The starting design is a 126-residue nanobody against a DNA-binding MarR family transcriptional regulator from Roseobacteraceae.

Target: MKQGIDDKRRMASVVLLERFVRDIYPIKHSKAIQPLQWSILRYLSEMPADRCEVRWIAEFLGLTRAPVTRAIATLEARNLVRQEINSQDARTKKVVLTEQGLHILASDPIILAAERIRQLSEPDQEQFMKSIRTLALKFGSDESEQY

Starting binder: EVQLVESGGGVVQPGGSLRLSCAASGFTFSSYPMYWYRQAAGIERELIASIVPTGYSNYVKSVKGRFTISRDNSENTMYLQMNSLRAEDTGLYYCAKDYPLEIDPDVPNPRESLYWGQGTLVTVSS

Folding the sequences together gives this model.
Amino acid sequence: MKQGIDDKRRMASVVLLERFVRDIYPIKHSKAIQPLQWSILRYLSEMPADRCEVRWIAEFLGLTRAPVTRAIATLEARNLVRQEINSQDARTKKVVLTEQGLHILASDPIILAAERIRQLSEPDQEQFMKSIRTLALKFGSDESEQY
Amino acid sequence: EVQLVESGGGVVQPGGSLRLSCAASGFTFSSYPMYWYRQAAGIERELIASIVPTGYSNYVKSVKGRFTISRDNSENTMYLQMNSLRAEDTGLYYCAKDYPLEIDPDVPNPRESLYWGQGTLVTVSS
Repeated sequence: MKQGIDDKRRMASVVLLERFVRDIYPIKHSKAIQPLQWSILRYLSEMPADRCEVRWIAEFLGLTRAPVTRAIATLEARNLVRQEINSQDARTKKVVLTEQGLHILASDPIILAAERIRQLSEPDQEQFMKSIRTLALKFGSDESEQY
Repeated sequence: EVQLVESGGGVVQPGGSLRLSCAASGFTFSSYPMYWYRQAAGIERELIASIVPTGYSNYVKSVKGRFTISRDNSENTMYLQMNSLRAEDTGLYYCAKDYPLEIDPDVPNPRESLYWGQGTLVTVSS
């Protein structure tokens, strides 16, 4: 086999990853919770309250503030989040999950995707997680957290 | 027909631990997300933890790191391990069986669609 075949296999693998990610979020009606909205809900469930302002959410997701602000407004209109005045700075607001927001996280599509990974052999799971971490994580921040 | 029976509540000092149990019957327990709620005096019930059939769990921030939800699908039982208890954890603790539908803004209150147990009382006081 020549070296060009390996490049073709690498490109095919990226296409398969793209399909895997897209299939996480099945096609639904126009009111379905969208991928960015799921990302915000997960962030709010995982992060400390002092990291739950629009600026920190946007920074974590690698987005500008505008799309995050619009997604939060949509989530708030659906009663999945609410905004509270920051007790340390009344000019800023924290975004918090409502009861309905926490409830909907039990239906998060990423749960099924994680189950597909769990069905791999243990060595394959370890190699997959190592590889995807290498491809996805920022330089510097991962090195400082490894300890 | 659906029955949820909580147990394990009691009186403990601050910093203490309790383990609550929820025995479930009348449905296929292993197929449903399950929840713990609590209710302090004068306050509405609040969702504090959830667990899906596979064991993935979520918590409100006030209990995260202190409480652990778990389930034993072979025994149709859900648990709540409560550590580092505080006075504000005092209340009546309920288990609830999932309403498995996606949240729809036109559905009134999801609490009305949940099945509830009768609760078990937890008192944290010196």

All structures and binding effects here are model predictions, not experimental findings. Numbering runs sequentially along each chain and follows no antibody scheme.

The binder sits mainly along the target helix from Glu99 to Ser107. Its Tyr35 and Asp98 hydrogen-bond to target His103, while its Tyr37 and Arg111 hold target Glu99. Binder Leu47, Val52, Tyr56 and Asn58 cover a nonpolar strip of target Leu102, Leu105, Ala106 and Ile111. Off to one side, binder Lys61 and Lys64 reach the target stretch from Leu44 to Ala49. Each candidate is compared with the working design, meaning the best one so far.

## Candidate 1

When it comes to valine 52 to tyrosine, asparagine 58 to phenylalanine and arginine 111 to threonine, predicted binding gets worse. Binder Val52 normally rests against target Ala106 and Ile111, Asn58 against target Leu105, and Arg111 pairs with target Glu99. The variant has no reliable pose. Crowding by the rings and loss of the charge are both plausible causes.

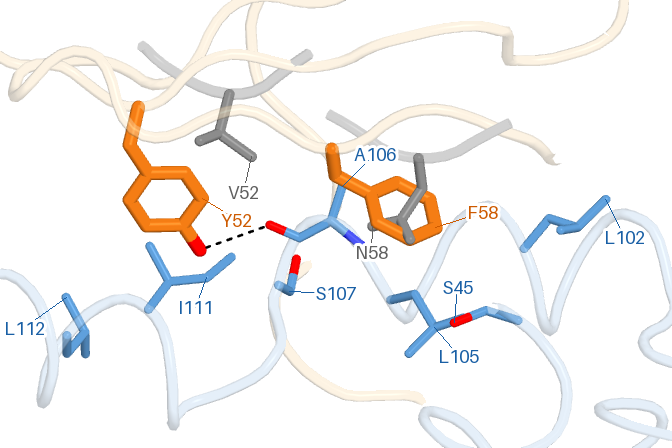
Valine 52 to tyrosine and asparagine 58 to phenylalanine near target Leu105, Ala106 and Ile111, with old side chains gray, new ones orange and target residues blue. Dashes in these pictures mark polar contacts in a single prediction; only those that persist from model to model count as bonds in the text.

## Candidate 2

What tyrosine 59 to arginine produces is essentially unaltered predicted binding. Either side chain only grazes target Leu102, which probably explains the tolerance. Elsewhere, binder Lys64 gains a hydrogen bond to the backbone of target Glu46, and binder Pro110 comes off target Gln100. The mutation is not kept.

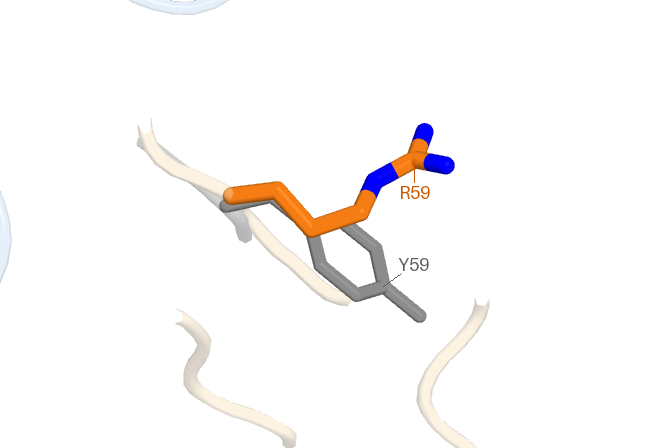
Tyrosine 59 to arginine, with no target residue near enough to draw.

## Candidate 3

With threonine 54 to asparagine, aspartate 98 to tyrosine and proline 108 to serine, binding is expected to decrease. Binder Thr54 and Pro108 are peripheral, whereas Asp98 hydrogen-bonds to target His103. Replacing that small acceptor with a bulky ring is the natural suspect, but the variant cannot be placed with confidence and the mutations are not separated.

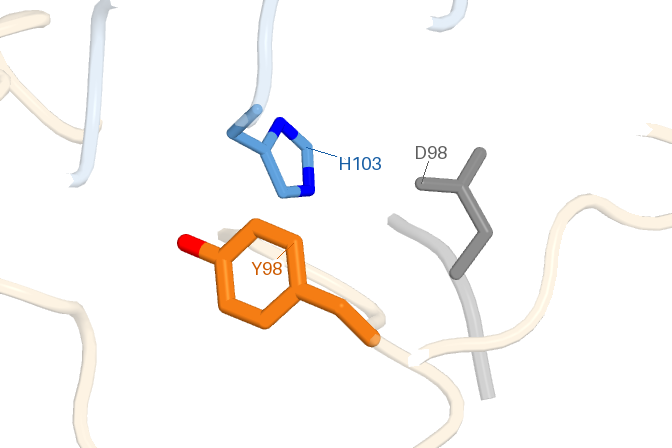
Aspartate 98 to tyrosine beside target His103, laid onto the earlier design's pose.

## Candidate 4

Combining tyrosine 35 to phenylalanine, tyrosine 56 to asparagine and arginine 111 to histidine appears to impair modelled binding. No dependable pose emerges, so the reasons are inferred. Phenylalanine lacks the hydroxyl for bonding to target His103, asparagine offers less surface to target Ile111, and a mostly neutral histidine is a poor salt-bridge partner for target Glu99.

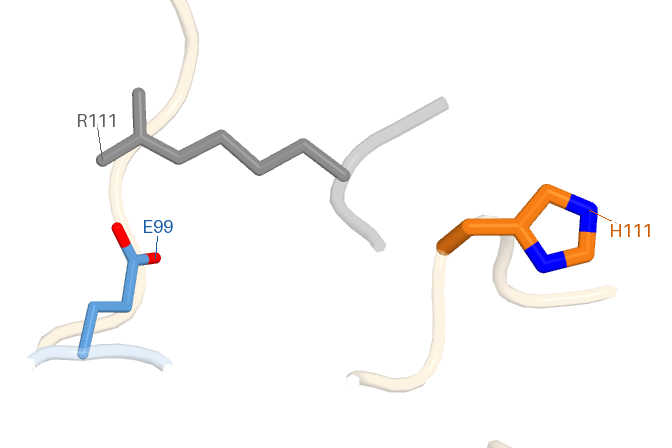
Arginine 111 to histidine beside target Glu99.

## Candidate 5

The variant with tyrosine 59 to isoleucine, proline 110 to serine and arginine 111 to lysine is predicted to bind less tightly than the working design. Binder Pro110 and Arg111 originally lie against target Gln100 and Glu99, and where their replacements go is uncertain. Lysine keeps the charge, so arginine's reach and flat guanidinium group may matter too, although serine could also loosen the loop.

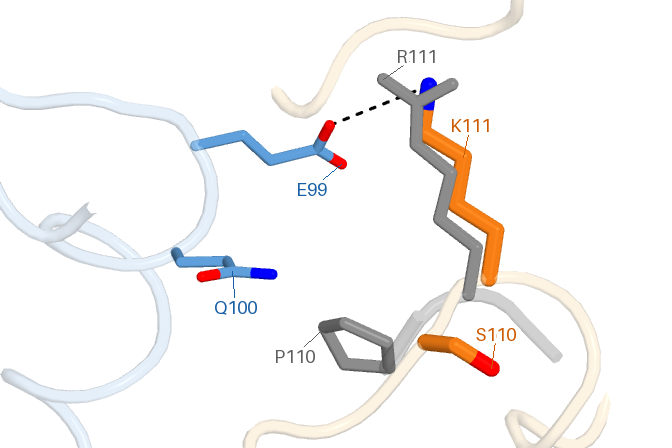
Arginine 111 to lysine and proline 110 to serine near target Glu99 and Gln100.

## Candidate 6

Here the mutations are asparagine 58 to leucine, glutamate 102 to aspartate and proline 110 to valine: predicted binding holds. Binder Leu58 keeps the contact with target Leu105, the shorter Asp102 gives up a glancing touch on target Ile104, and Val110 meets target His103 where proline met Gln100. Binder Tyr56 also gains a hydrogen bond to target Glu46. A level result can hide offsetting effects, and none of these mutations is adopted here.

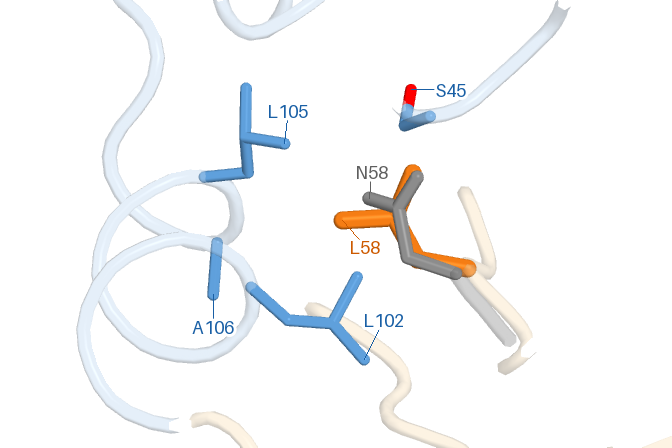
Asparagine 58 to leucine among target Ser45, Leu102, Leu105 and Ala106.

## Candidate 7

As for arginine 111 to serine, predicted binding gets worse. Serine is too short to lie against target Glu99 as arginine does, it cannot form the salt bridge, and the binder no longer has a well-defined placement. This single mutation shows that Arg111 matters, and suggests its loss contributes in candidates 1, 4 and 5.

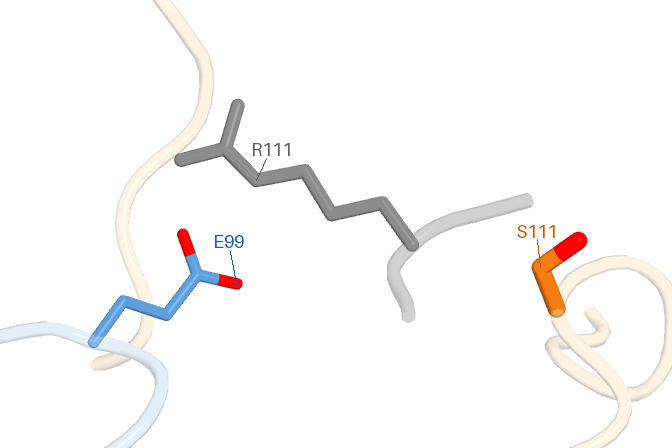
Arginine 111 to serine beside target Glu99, laid onto the earlier design's pose.

## Candidate 8

What valine 52 to methionine, asparagine 58 to glutamine and leucine 114 to serine produce is weaker predicted binding. The first two lengthen side chains already touching the target's Leu105, Ala106 and Ile111 strip, while binder Leu114 only skims target His103. Crowding is possible, but there is no trustworthy pose to confirm it.

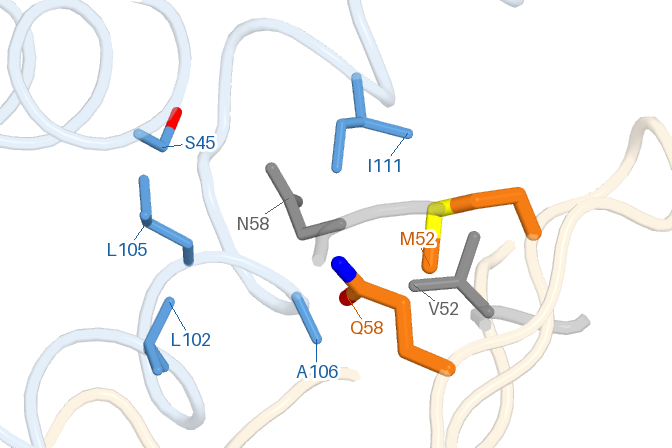
Valine 52 to methionine and asparagine 58 to glutamine near target Leu105, Ala106 and Ile111.

## Candidate 9

Once valine 52 to threonine, asparagine 58 to leucine and tyrosine 99 to lysine are in place, binding is expected to stay level. Binder Thr52 still covers target Ala106 and Ile111, Leu58 still meets target Leu105, and binder position 99 has no stable contact either way. Unlike the larger residues tried at 52 and 58, these roughly preserve shape, which may be why they fit. The starting design remains the working design.

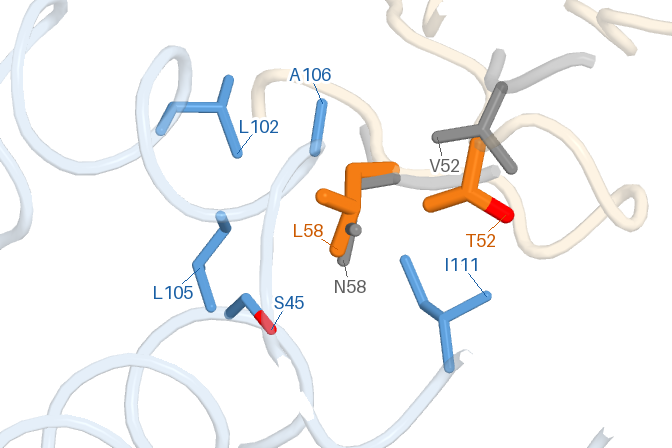
Asparagine 58 to leucine and valine 52 to threonine near target Leu105, Ala106 and Ile111.

## Candidate 10

Threonine 54 to lysine appears to impair predicted binding. Binder Thr54 only brushes target Ile111 and Glu115, and you might expect lysine to pair with that glutamate. Instead the pose becomes unreliable. The contacts do not explain this, though repulsion from nearby target Arg118 is one possibility.

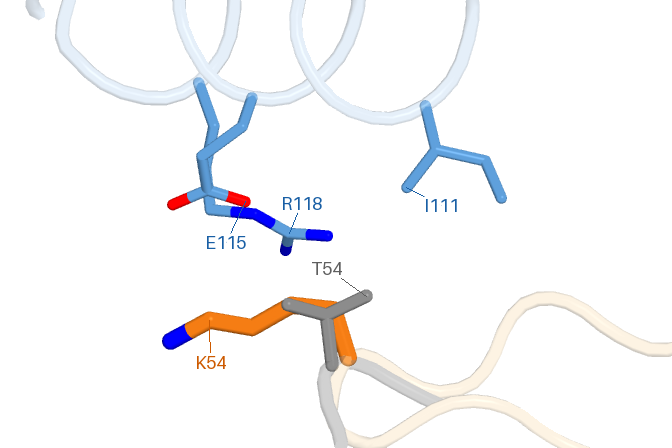
Threonine 54 to lysine near target Ile111, Glu115 and Arg118.

## Candidate 11

The proline 110 to valine variant is predicted to bind more tightly than the working design. Where proline leans on target Gln100, valine sits against target Glu99 and His103, which the binder already grips from other directions. Its branched side chain probably fills space beside those polar bonds. The same mutation is in candidate 6, where its companions apparently mask the benefit. Val110 enters the working design.

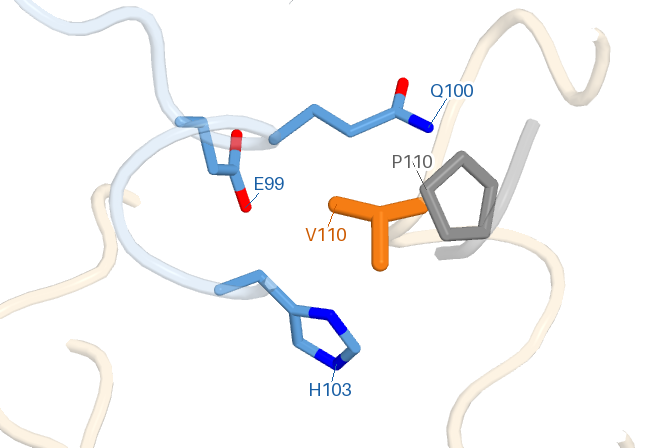
Proline 110 to valine beside target Glu99, Gln100 and His103.

## Candidate 12

This time it is proline 33 to valine, isoleucine 103 to lysine and serine 113 to asparagine: predicted binding improves. Binder Val33 touches target Ala106 just as proline does. Lys103 gives up isoleucine's packing against target His103 and Ile104, and binder position 113 stays out of contact. Packing also disappears between binder Pro105 and target Arg78, and between binder Arg111 and target Glu99.

These losses do not explain a gain, although removing a proline might let CDR1 settle more comfortably. All three mutations carry forward.

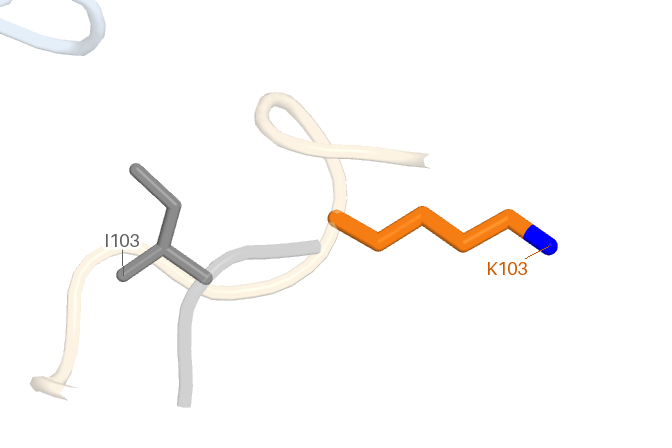
Isoleucine 103 to lysine, with the old binder laid onto the new pose and no target residue near enough to draw.

## Candidate 13

When it comes to tyrosine 32 to glutamate, asparagine 58 to alanine and lysine 103 to isoleucine, predicted binding gets worse. Binder positions 32 and 103 have no lasting contact before or after. Asn58, however, lies against target Leu102 and Leu105, while alanine hardly reaches target Ser45 and Leu102, making lost packing the likely cost.

Target His103 also trades a hydrogen bond with binder Tyr37 for one with Asp98, and binder Arg111 regains its packing on target Glu99. The working design is unchanged.

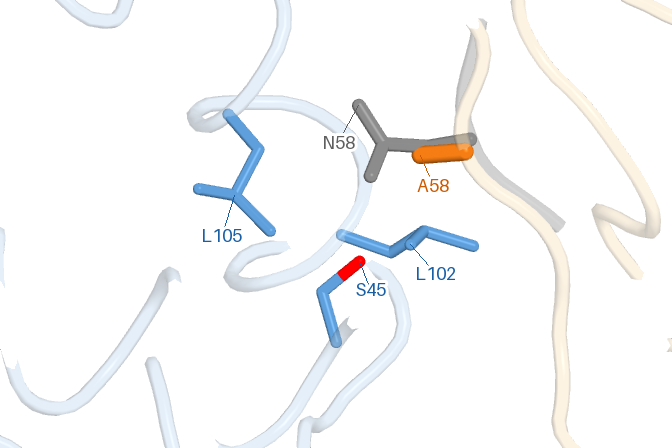
Asparagine 58 to alanine near target Ser45, Leu102 and Leu105.

## Candidate 14

What tyrosine 32 to glutamate, tyrosine 99 to lysine and lysine 103 to isoleucine produce is tighter predicted binding. Binder Glu32 and Lys99 make no persistent contact, and Ile103 merely grazes target Ser107. As in candidate 13, binder Asp98 takes over from Tyr37 at target His103 and Arg111 settles back against target Glu99, so the benefit may be indirect.

The two candidates differ only at binder positions 58 and 99, so keeping Asn58, adding Lys99 or both must separate them. All three mutations are kept.

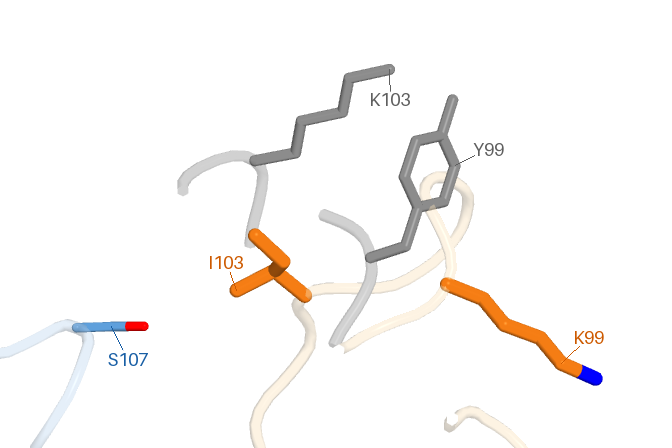
Lysine 103 to isoleucine and tyrosine 99 to lysine with target Ser107, the old binder laid onto the new pose.

## Candidate 15

With tyrosine 56 to histidine, asparagine 58 to methionine and proline 105 to glutamine, binding is expected to decrease. Binder His56 still meets target Ile111, and Met58 extends from target Leu105 to Ala106. Gln105, though, loses proline's nonpolar contact with target Ile33 and Ile104. Binder Leu47 also comes away from target Glu99 and His103, and binder Lys61 from target Ala49. These scattered losses seem to outweigh methionine's added reach.

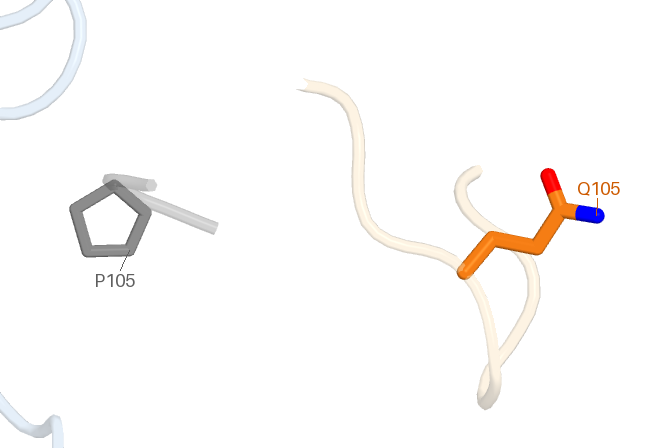
Proline 105 to glutamine, with the old binder laid onto the new pose and no target residue near enough to draw.

## Candidate 16

Together, valine 33 to proline, valine 52 to threonine and proline 108 to aspartate appear to impair modelled binding severely. Binder positions 33 and 52 keep their target partners, and Asp108 loses only a faint touch on target Gln100, but the whole pose shifts.

Binder Tyr56 leaves target Ile111, Asn58 slides from target Leu105 to Leu102, and Lys61 loses its bond to the backbone of target Leu44. New contacts from binder Tyr35 to target Ala106 and binder Asp104 to target His29 evidently do not compensate. No single mutation can be blamed, and all are dropped.

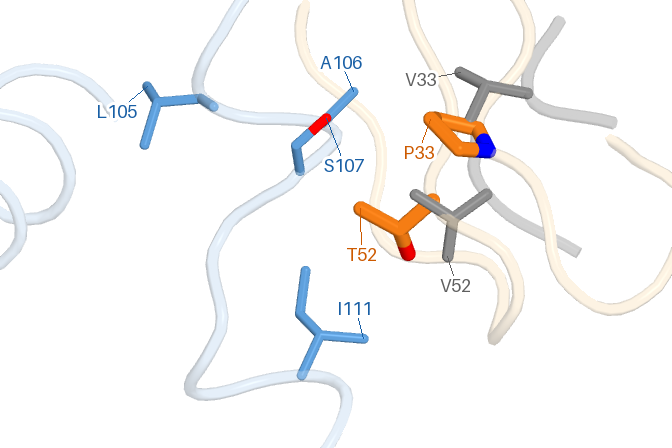
Valine 52 to threonine and valine 33 to proline near target Leu105, Ala106, Ser107 and Ile111.

## Candidate 17

The asparagine 58 to alanine variant is predicted to bind far less tightly than the working design. Alanine loses target Leu105 and only skims Leu102, while binder Lys61 comes off target Ala49. A new hydrogen bond from binder Tyr56 to target Glu46 does not rescue it. This isolates the suspect from candidate 13. Since leucine is tolerated in candidates 6 and 9, position 58 probably needs enough bulk to reach target Leu105.

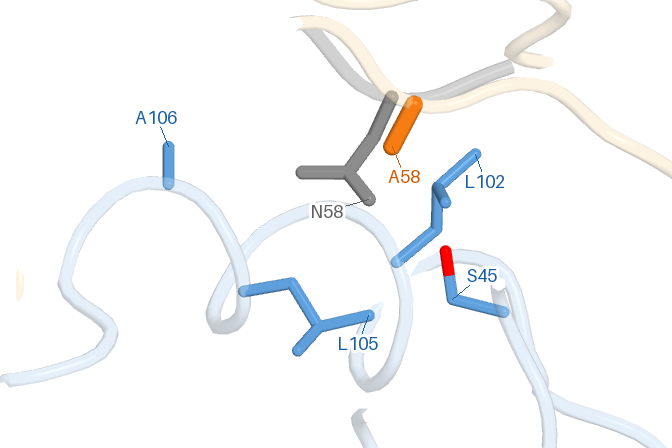
Asparagine 58 to alanine among target Ser45, Leu102, Leu105 and Ala106.

## Candidate 18

Here the mutations are serine 31 to lysine, proline 100 to tyrosine and proline 108 to aspartate: predicted binding improves. Binder positions 31 and 100 have no consistent contact before or after. Asp108 turns a marginal touch on target Gln100 into a backbone hydrogen bond, and binder Ile103 now rests against target Ile104.

Replacing proline frees a backbone NH and may let CDR3 fit the helix better. Still, Asp108 makes no such bond in candidate 16, so the credit belongs to the set. All three are kept.

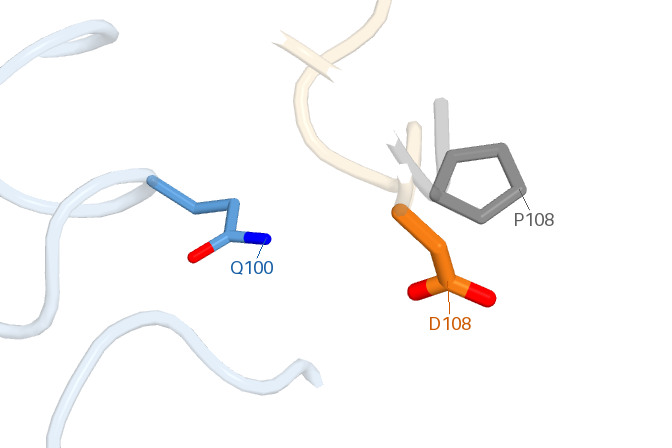
Proline 108 to aspartate beside target Gln100.

## What the predictions favor

Candidate 18 is the best design overall, with far better predicted binding than the start. Its new residues are Lys31, Glu32, Val33, Lys99, Tyr100, Asp108, Val110 and Asn113.

Final binder: EVQLVESGGGVVQPGGSLRLSCAASGFTFSKEVMYWYRQAAGIERELIASIVPTGYSNYVKSVKGRFTISRDNSENTMYLQMNSLRAEDTGLYYCAKDKYLEIDPDVDNVRENLYWGQGTLVTVSS

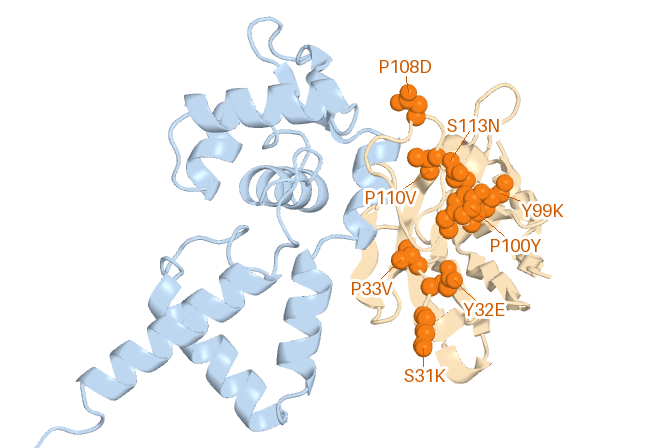
The final complex, with the target pale blue, the binder pale orange and side chains that differ from the start as orange spheres.

The predictions favor a polar grip on target Glu99 and His103, supplied by binder Tyr35, Tyr37, Asp98 and Arg111, with nonpolar Leu47 and Val110 packed alongside. In the final pose, Val110 lies against target Gln100 and His103. Of these binder residues, only Arg111 and Val110 are backed by single mutations.

Over target Leu105, Ala106 and Ile111, they favor compact valines at binder positions 33 and 52, a ring at 56 and a medium-sized residue at 58, where asparagine also ends up hydrogen-bonding to target Ser45. At the edges, binder Lys61 and Lys64 hold the target's Leu44 to Ala49 stretch, Ile103 and Pro105 cover target Ile104, and Asp106 pairs with target Arg78.

They argue against replacing binder Arg111, shrinking Asn58 to alanine or putting lysine at 54. Less certainly, since the evidence comes from combined mutations, they also disfavor enlarging positions 52 and 58 or giving up Asp98 or Pro105.